# Nanobody replacements on a helical surface of tetratricopeptide repeat protein 28

A helical surface that mixes exposed hydrophobic side chains with charged ones poses a double problem: a binder must cover the nonpolar patches without leaving neighboring charges stranded away from water. Here a nanobody (VHH) faced such a site on tetratricopeptide repeat protein 28 from Pleocyemata, in a sequence that may represent one domain.

Target sequence: MSSLRAISVAAVTPSRTGAADAVSYMQQDLAVAKSLGDIAGECRAHGNLGSAYFSKGNYKEALTSHRYQLVLAMKCKDTQAAASALTSLGKWTQ

Starting nanobody: QVQLVESGGGLVQVGGSLRLSCVVSGSIDSVDPMGWYRQAPGKRREMVADIILNDVSEYAGSVKGRFTISRDNAKKTSYLQMNNVKPEDTGVYYCRLVESSAYWGQGTQVTVSS

Predicted structure:
């Protein structure tokens, strides 16, 4: 029987029900983006990781992720992603 | 055009140490992400460590606490200090630079022997 049927909420598999599970998935997503040379995808993955780390209380890791998000957003000239990163970094420093 | 040249690879005993260097030809910005990746036989290339600026870094879980990435922007060089190496660290190590696109070096072999 597949526990993936409950995915619409938090998947019954550990990888889909907690912040640690979300981090593992997003790290995999980041690795794929890096292997493809997809800088925009790296940027998004770092933003997602930063938010996930922040939710877990891993503020040091969140700061690191959002700094990567900012740098990559600037490389992509994605002003929306850059603004998002700056907002997140400002929340951390409050 | 940007070119990356790795050096410092070789044979190292389990538990030993090795330092890899990556020299960039061309201009780099101190905020340009640099990183080290590795590819073991029969596996896909994986991230080992990344760094932006001189002090913001990330590590793969398997190397955290054992490897240290650093960079010297004046010398256009990134370093990977590998300590307490294990057999699973064997592979070809590639330097990566993100400028307007991702650039890769040709790789340097690291072989961990017992």
């Amino acid at each position: 029987m597949s526990s993936l049927r409950a995915i619409s909420v938090a998947a019954v598999t550990p990888s889909r029900t907690g912040a640690a599970d979300a981090v593992s998935y997003m790290q995999q997503d980041l690795a794929v983006a890096k292997s493809l040379g997809d800088i925009a995808g790296e940027c998004r993955a770092h933003g997602n990781l930063g938010s996930a780390y922040f939710s877990k209380g891993n503020y040091k890791e969140a700061l690191t992720s959002h700094r990567y998000q900012l740098v990559l957003a600037m490389k992509c000239k994605d002003t929306q992603a850059a603004a998002s990163a700056l907002t997140s970094l400002g929340k951390w420093t409050q | 055009q940007v070119q990356l040249v790795e050096s410092g690879g070789g044979l190292v005993q389990v538990g030993g140490s090795l330092r890899l260097s990556c020299v960039v030809s061309g201009s780099i910005d101190s905020v340009d992400p640099m990183g080290w990746y590795r590819q073991a036989p029969g596996k896909r290339r994986e991230m080992v460590a990344d760094i932006i600026l001189n002090d913001v870094s990330e590590y793969a879980g398997s190397v955290k606490g054992r490897f240290t990435i650093s960079r010297d922007n004046a010398k256009k060089t990134s370093y990977l200090q590998m300590n307490n190496v294990k057999p699973e660290d064997t592979g070809v190590y590639y330097c990566r630079l993100v400028e307007s696109s991702a650039y890769w070096g040709q790789g340097t072999q690291v072989t961990v022997s017992s």

Numbering is sequential along each chain rather than by an antibody scheme. All structures were computed, and each outcome came from comparing modelled interfaces, with nothing measured. Each candidate was made from, and judged against, the working design, meaning the best one so far.

## CDR1, CDR2 and the helix bearing target Y68

The first candidate was V31I/E58D. Binder V31 had rested against target V71, and binder E58 against target T64 and Y68. Predicted binding was essentially unchanged, and the starting design was kept. I31 only grazed target V71 and M74, and the shorter D58 only grazed Y68, suggesting that close contact at these positions contributed little at this stage.

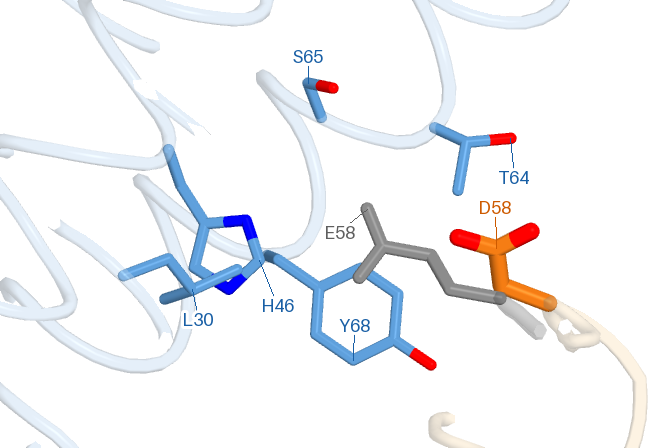
E58D near target T64 and Y68, with the old side chain gray, the new one orange and target residues blue. Each close-up shows one of several predicted models, with close polar atoms joined by dashes; the text follows the consensus of the predictions, so the two can differ.

In V31I/P33N/I51L, binder V31 and P33 had both contacted target V71, while the I51 backbone had hydrogen-bonded to target Y68. This combination reduced predicted binding and could not be placed reliably. Since V31I had just been tolerated, suspicion fell on the polar asparagine beside a hydrophobic patch, or on leucine disturbing the backbone at 51.

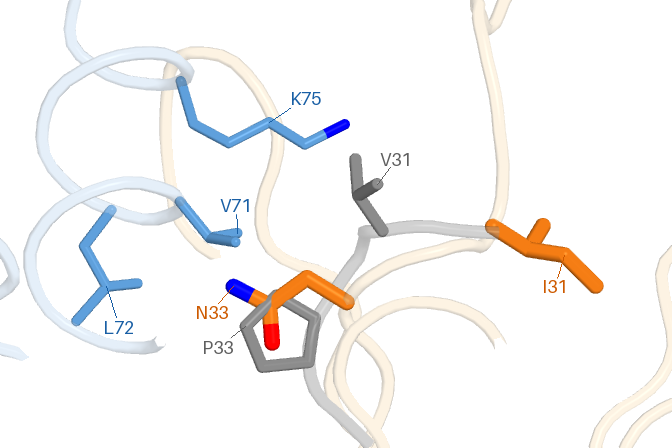
P33N and V31I beside target V71, L72 and K75.

I52A/S57G/R96K altered CDR2 and CDR3. Binder I52 had lain against target R67 and Y68, S57 had brushed target T64 and Y68, and R96 had formed a salt bridge with target E42 while lying against the like-charged K34. Predicted binding was greatly reduced, with no dependable binding mode. Lost hydrophobic bulk, a more flexible loop and an altered salt bridge were all possible causes.

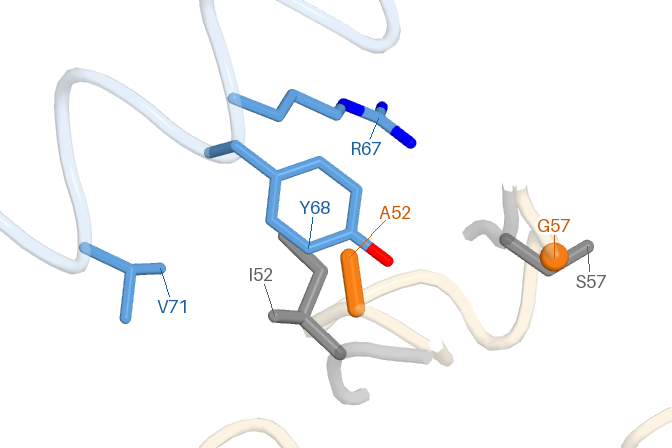
I52A and S57G overlaid on the working design's pose, with target R67, Y68 and V71.

The single replacement I28L concerned a CDR1 residue with no persistent target contact. It left predicted binding about the same and was not retained. L28 also stayed clear of the target, as expected for an exchange of isomers outside the interface.

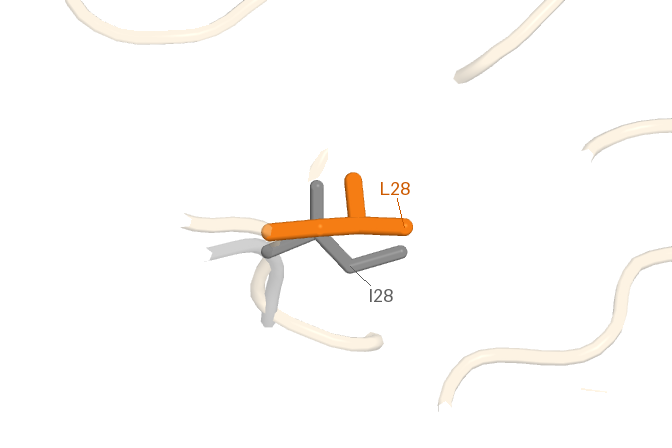
I28L, with no target residue close enough to be drawn.

## Contacts around target K34, E42 and Y68

I51V/R96K changed the binder residue whose backbone bonded to target Y68 and the arginine paired with target E42. Predicted binding was reduced, and the complex became uncertain. Lysine preserves the charge but lacks arginine's reach and broad hydrogen-bonding group, so it may have paired less well with E42, although I51V could equally have been responsible.

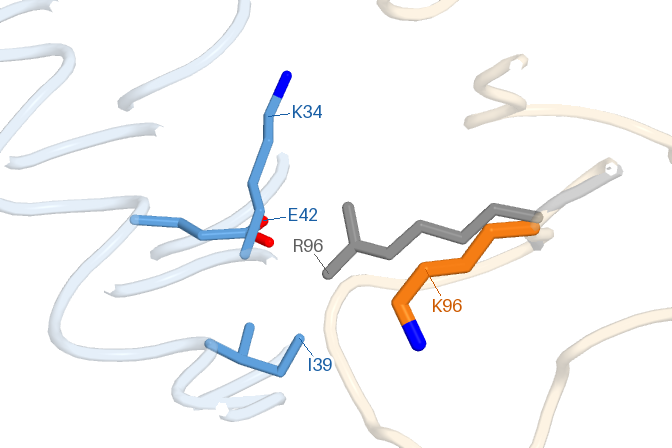
R96K superimposed on the working design's pose, near target K34, I39 and E42.

P33V/R96N replaced the binder proline touching target V71, along with the same arginine partner of E42. The result was reduced predicted binding, without a trustworthy orientation. Neutral asparagine cannot form a salt bridge, which offered a plausible explanation, but the valine's share was unknown.

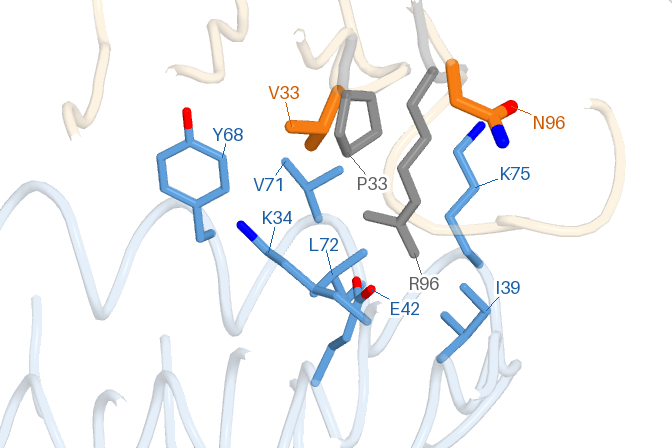
P33V and R96N laid onto the working design's pose, with target K34, E42, Y68 and V71.

Next came V31T/I52L/S57I, at binder positions that had met target V71, lain against R67 and Y68, and skimmed T64 and Y68, respectively. A large reduction in predicted binding followed, and no reliable contacts could be assigned. A bulky, branched residue in place of the small S57 might have distorted CDR2, but this candidate could not separate the replacements.

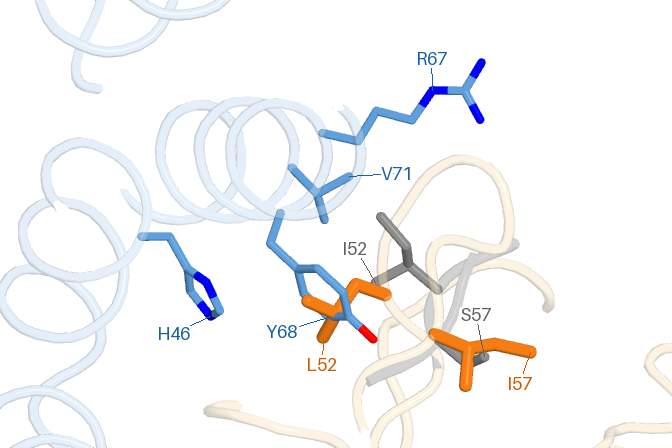
I52L and S57I overlaid on the working design's pose, near target R67, Y68 and V71.

In D29K/D50L, binder D29 had lacked a stable contact, whereas D50 had formed a salt bridge with target K34 and met target Y68 through both packing and a backbone hydrogen bond. Predicted binding was sharply reduced, and the nanobody's placement was unresolved. Leucine would leave K34 without this countercharge, making D50L the likelier cause, though the charge reversal at 29 could not be excluded.

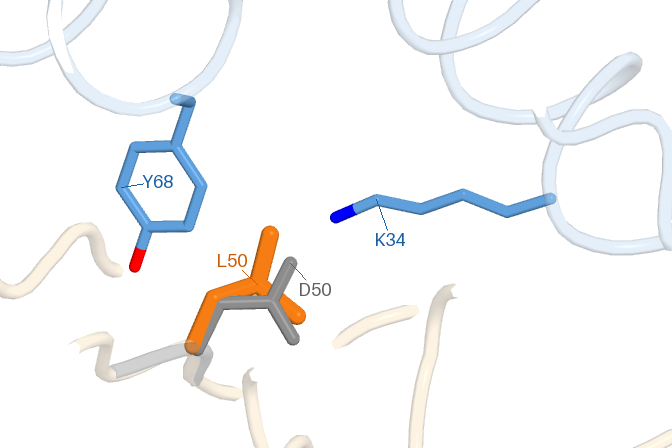
D50L set into the working design's pose, with target K34 and Y68.

## CDR3 beside target I39 and K75

S100G/A102P involved binder S100, which had no lasting contact, and A102, which lightly touched target I39. Predicted binding was effectively unchanged, so neither was kept. G100 formed a backbone-to-backbone hydrogen bond with target K75, and P102 settled against I39. Binder P33 and L53 also gained contact with target K75 and V71, respectively, but binder D32 exchanged its K75 salt bridge for a backbone hydrogen bond. The gains and the loss may have cancelled.

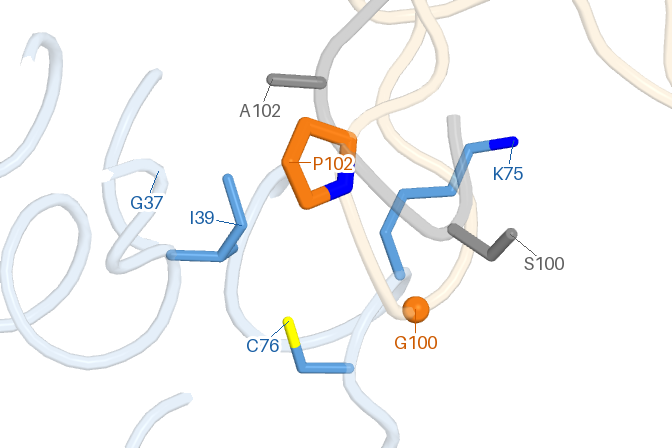
A102P and S100G near target G37, I39 and K75.

## The surface from target R67 to K75

I52L was then tested alone, at the binder position resting on target R67 and Y68. Predicted binding improved, and this candidate became the working design. L52 kept those contacts, reached target V71 and formed a backbone hydrogen bond to Y68. Binder D50 gained a hydrogen bond to Y68 and V98 met target K75, while V56 lost its hold on Y68. Leucine branches farther from the backbone than isoleucine, which probably suited this patch. The earlier loss with V31T/I52L/S57I therefore seemed to stem from the other replacements or their combination.

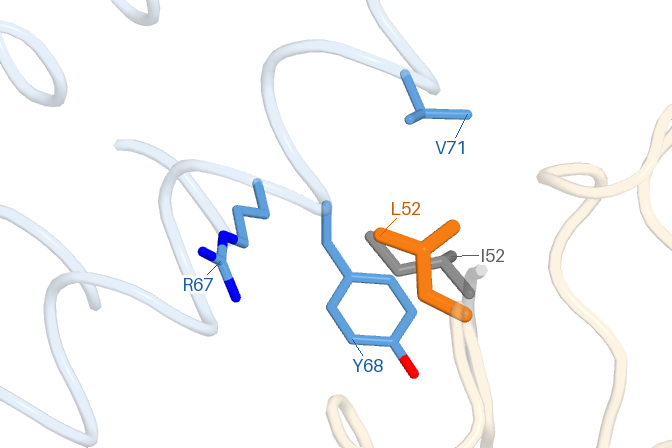
I52L beside target R67, Y68 and V71.

D32K/I51K put lysines in place of binder D32, the salt-bridge partner of target K75, and I51, whose backbone bonded to target Y68. Predicted binding was much reduced, and no credible complex emerged. K32 would face a like charge, while K51 would introduce charge at a position that usually points into the nanobody core. Either could have sufficed.

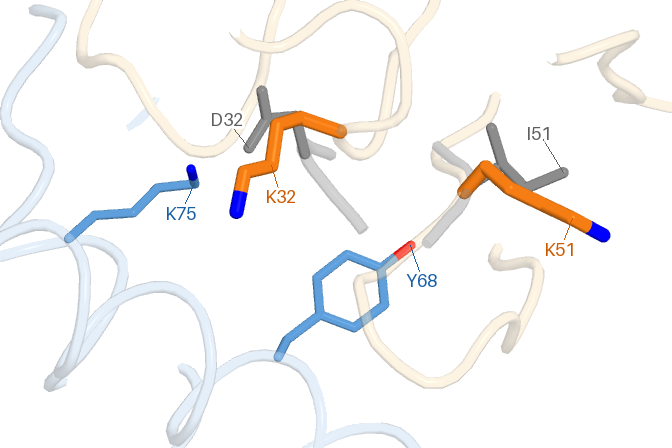
D32K and I51K overlaid on the working design's pose, with target Y68 and K75.

Binder P33, now in contact with target Y68 and V71, was the site of P33I. Predicted binding remained about level, and proline was kept. I33 extended the contact to target L72, but binder V98 lost contact with target K75. The position evidently accommodated a larger hydrophobic residue without a net gain.

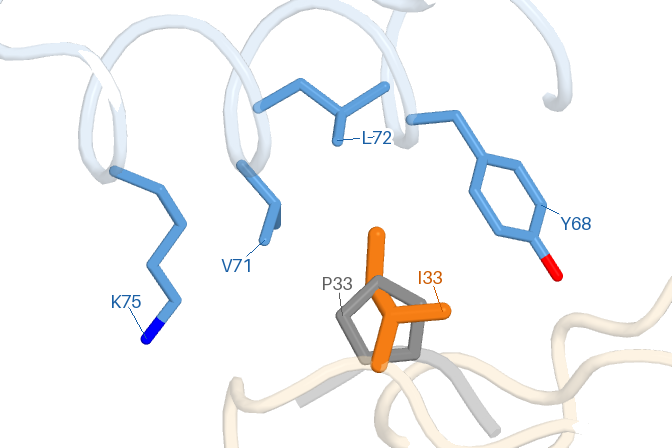
P33I among target Y68, V71, L72 and K75.

L52W/V56I addressed binder L52, seated on target R67, Y68 and V71, and V56, which touched R67. It greatly reduced predicted binding, leaving the docking geometry in doubt. The large, rigid indole may not have fitted the space occupied by leucine, although V56I was not tested separately.

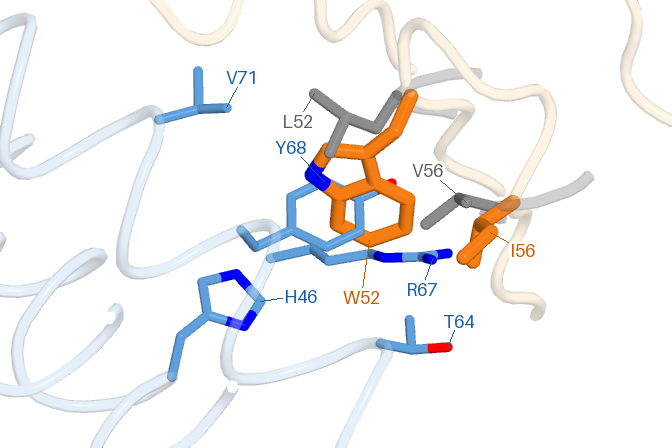
L52W and V56I superimposed on the working design's pose, near target T64, R67, Y68 and V71.

## Target K34, E42 and K75 and the intervening patch

In D32N/R96D/E99Q, binder D32 had paired with target K75, R96 had paired with target E42 and touched K34, and E99 had marginally contacted K75. Predicted binding was severely reduced, with no well-defined arrangement of the chains. The replacements neutralized the acids near K75 and put a negative charge opposite E42, so lost charge complementarity was a reasonable inference.

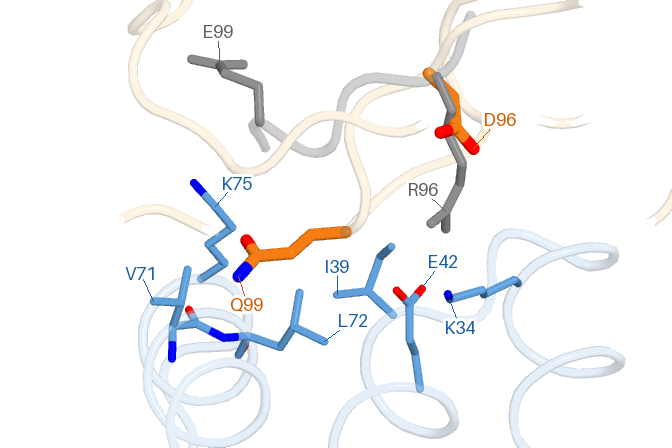
E99Q and R96D laid onto the working design's pose, with target K34, E42 and K75.

V31A/D50H combined a change at binder V31, by then barely reaching target V71, with one at D50, which bridged to target K34 and hydrogen-bonded to Y68. Again predicted binding was strongly reduced and the placement unreliable. Histidine is bulkier and lacks the negative charge. As with D50L, loss of the carboxylate was the likelier explanation, though it was not isolated.

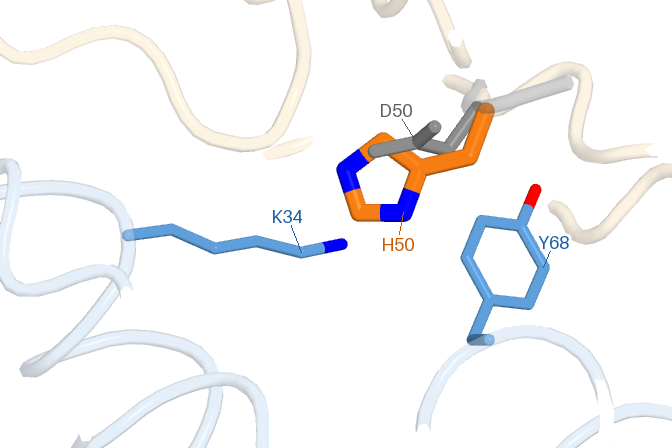
D50H overlaid on the working design's pose, near target K34 and Y68.

L52V shortened the binder side chain that covered target R67, Y68 and V71. This replacement alone greatly reduced predicted binding, and the model no longer settled on a convincing complex. Isoleucine, which shares valine's branching near the backbone, had supported the starting interface, so insufficient size was the more probable reason.

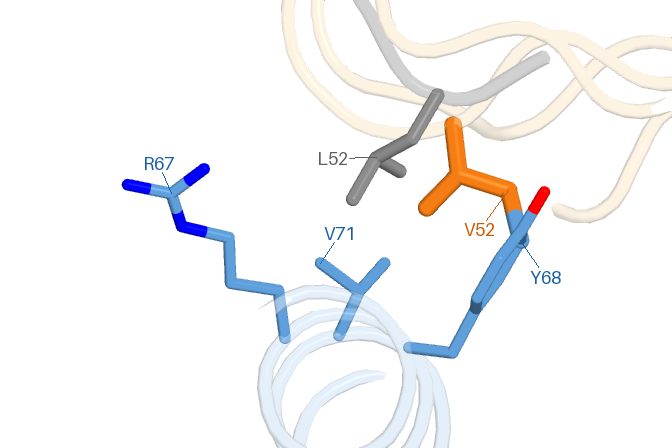
L52V with target R67, Y68 and V71.

## The interface rim and the flanks of target Y68

V31T/S100T/A102S altered peripheral binder positions: V31 had grazed target V71, S100 had made no regular contact, and A102 had brushed target G37 and I39. Predicted binding was improved, and all three replacements entered the working design. S102 hydrogen-bonded to the backbone of target G37, while T31 lightly touched V71 and K75, and T100 skimmed I39 and K75. Binder M47 gained contact with target K34. Meanwhile, binder R96 lost contact with K34, V98 with K75, and D50 gave up a hydrogen bond to Y68. Small hydroxyl-bearing residues may suit this rim, where loop backbone is exposed, but none could be credited individually.

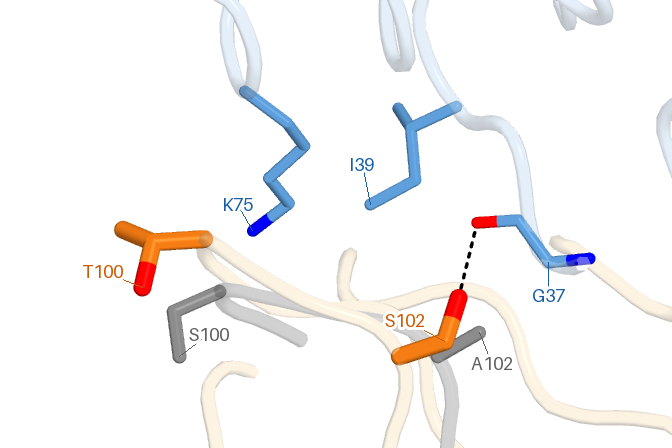
A102S and S100T near target G37, I39 and K75.

P33I/V56L enlarged binder P33, then touching target V71, and V56, which lay against target R67. The pair improved predicted binding and was adopted. I33 contacted target Y68 and L72, while L56 spanned T64, R67 and Y68, with a backbone hydrogen bond to Y68. Binder T31 gained a backbone hydrogen bond to target K75, and E58 a salt bridge with target K34. Binder D50 traded its backbone bond to Y68 for another hydrogen bond and no longer lay near the like-charged target E42, while L52 left R67. Fuller enclosure of Y68 probably helped. The earlier neutral result for P33I pointed toward V56L, but the background had changed and the two may have cooperated.

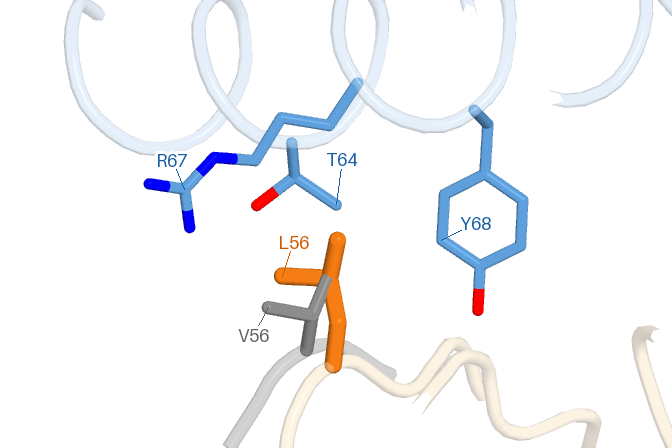
V56L beside target T64, R67 and Y68.

## The resulting interface and what the target favors

The best design overall carried V31T/P33I/I52L/V56L/S100T/A102S. Its predicted binding was greatly improved over the start, and its interface was modelled with confidence.

Final nanobody: QVQLVESGGGLVQVGGSLRLSCVVSGSIDSTDIMGWYRQAPGKRREMVADILLNDLSEYAGSVKGRFTISRDNAKKTSYLQMNNVKPEDTGVYYCRLVETSSYWGQGTQVTVSS

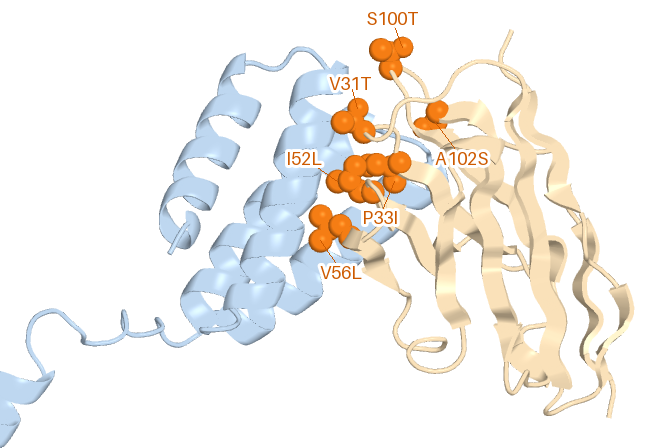
The whole final complex, with the target pale blue, the binder pale orange and side chains that differ from the start as orange spheres.

The predictions favored aliphatic side chains around target Y68 and its helical neighbors T64, R67, V71 and L72. Leucine at binder position 52 had the clearest support, outperforming isoleucine and, by a wide margin, valine in single replacements. Leucine at 56 and isoleucine at 33 were favored as a pair.

Around this patch, the favored design matched the target's charges: binder D50 and E58 with target K34, binder D32 with target K75, and binder R96 with target E42. Binder Y37 and M47 also lay against K34, R44 against target S35, and V98 against target I39. At the rim, small polar residues at binder positions 31, 100 and 102 were favored as a group, with S102 bonding to the target G37 backbone.

The predictions argued against shrinking binder residue 52 and, less directly, against tryptophan there. Every candidate that replaced binder D32, D50, I51, S57 or R96 also had reduced predicted binding. Those replacements always came with others, so individual blame remained uncertain, but the results favored preserving these residues while fitting medium-sized hydrophobic side chains around target Y68.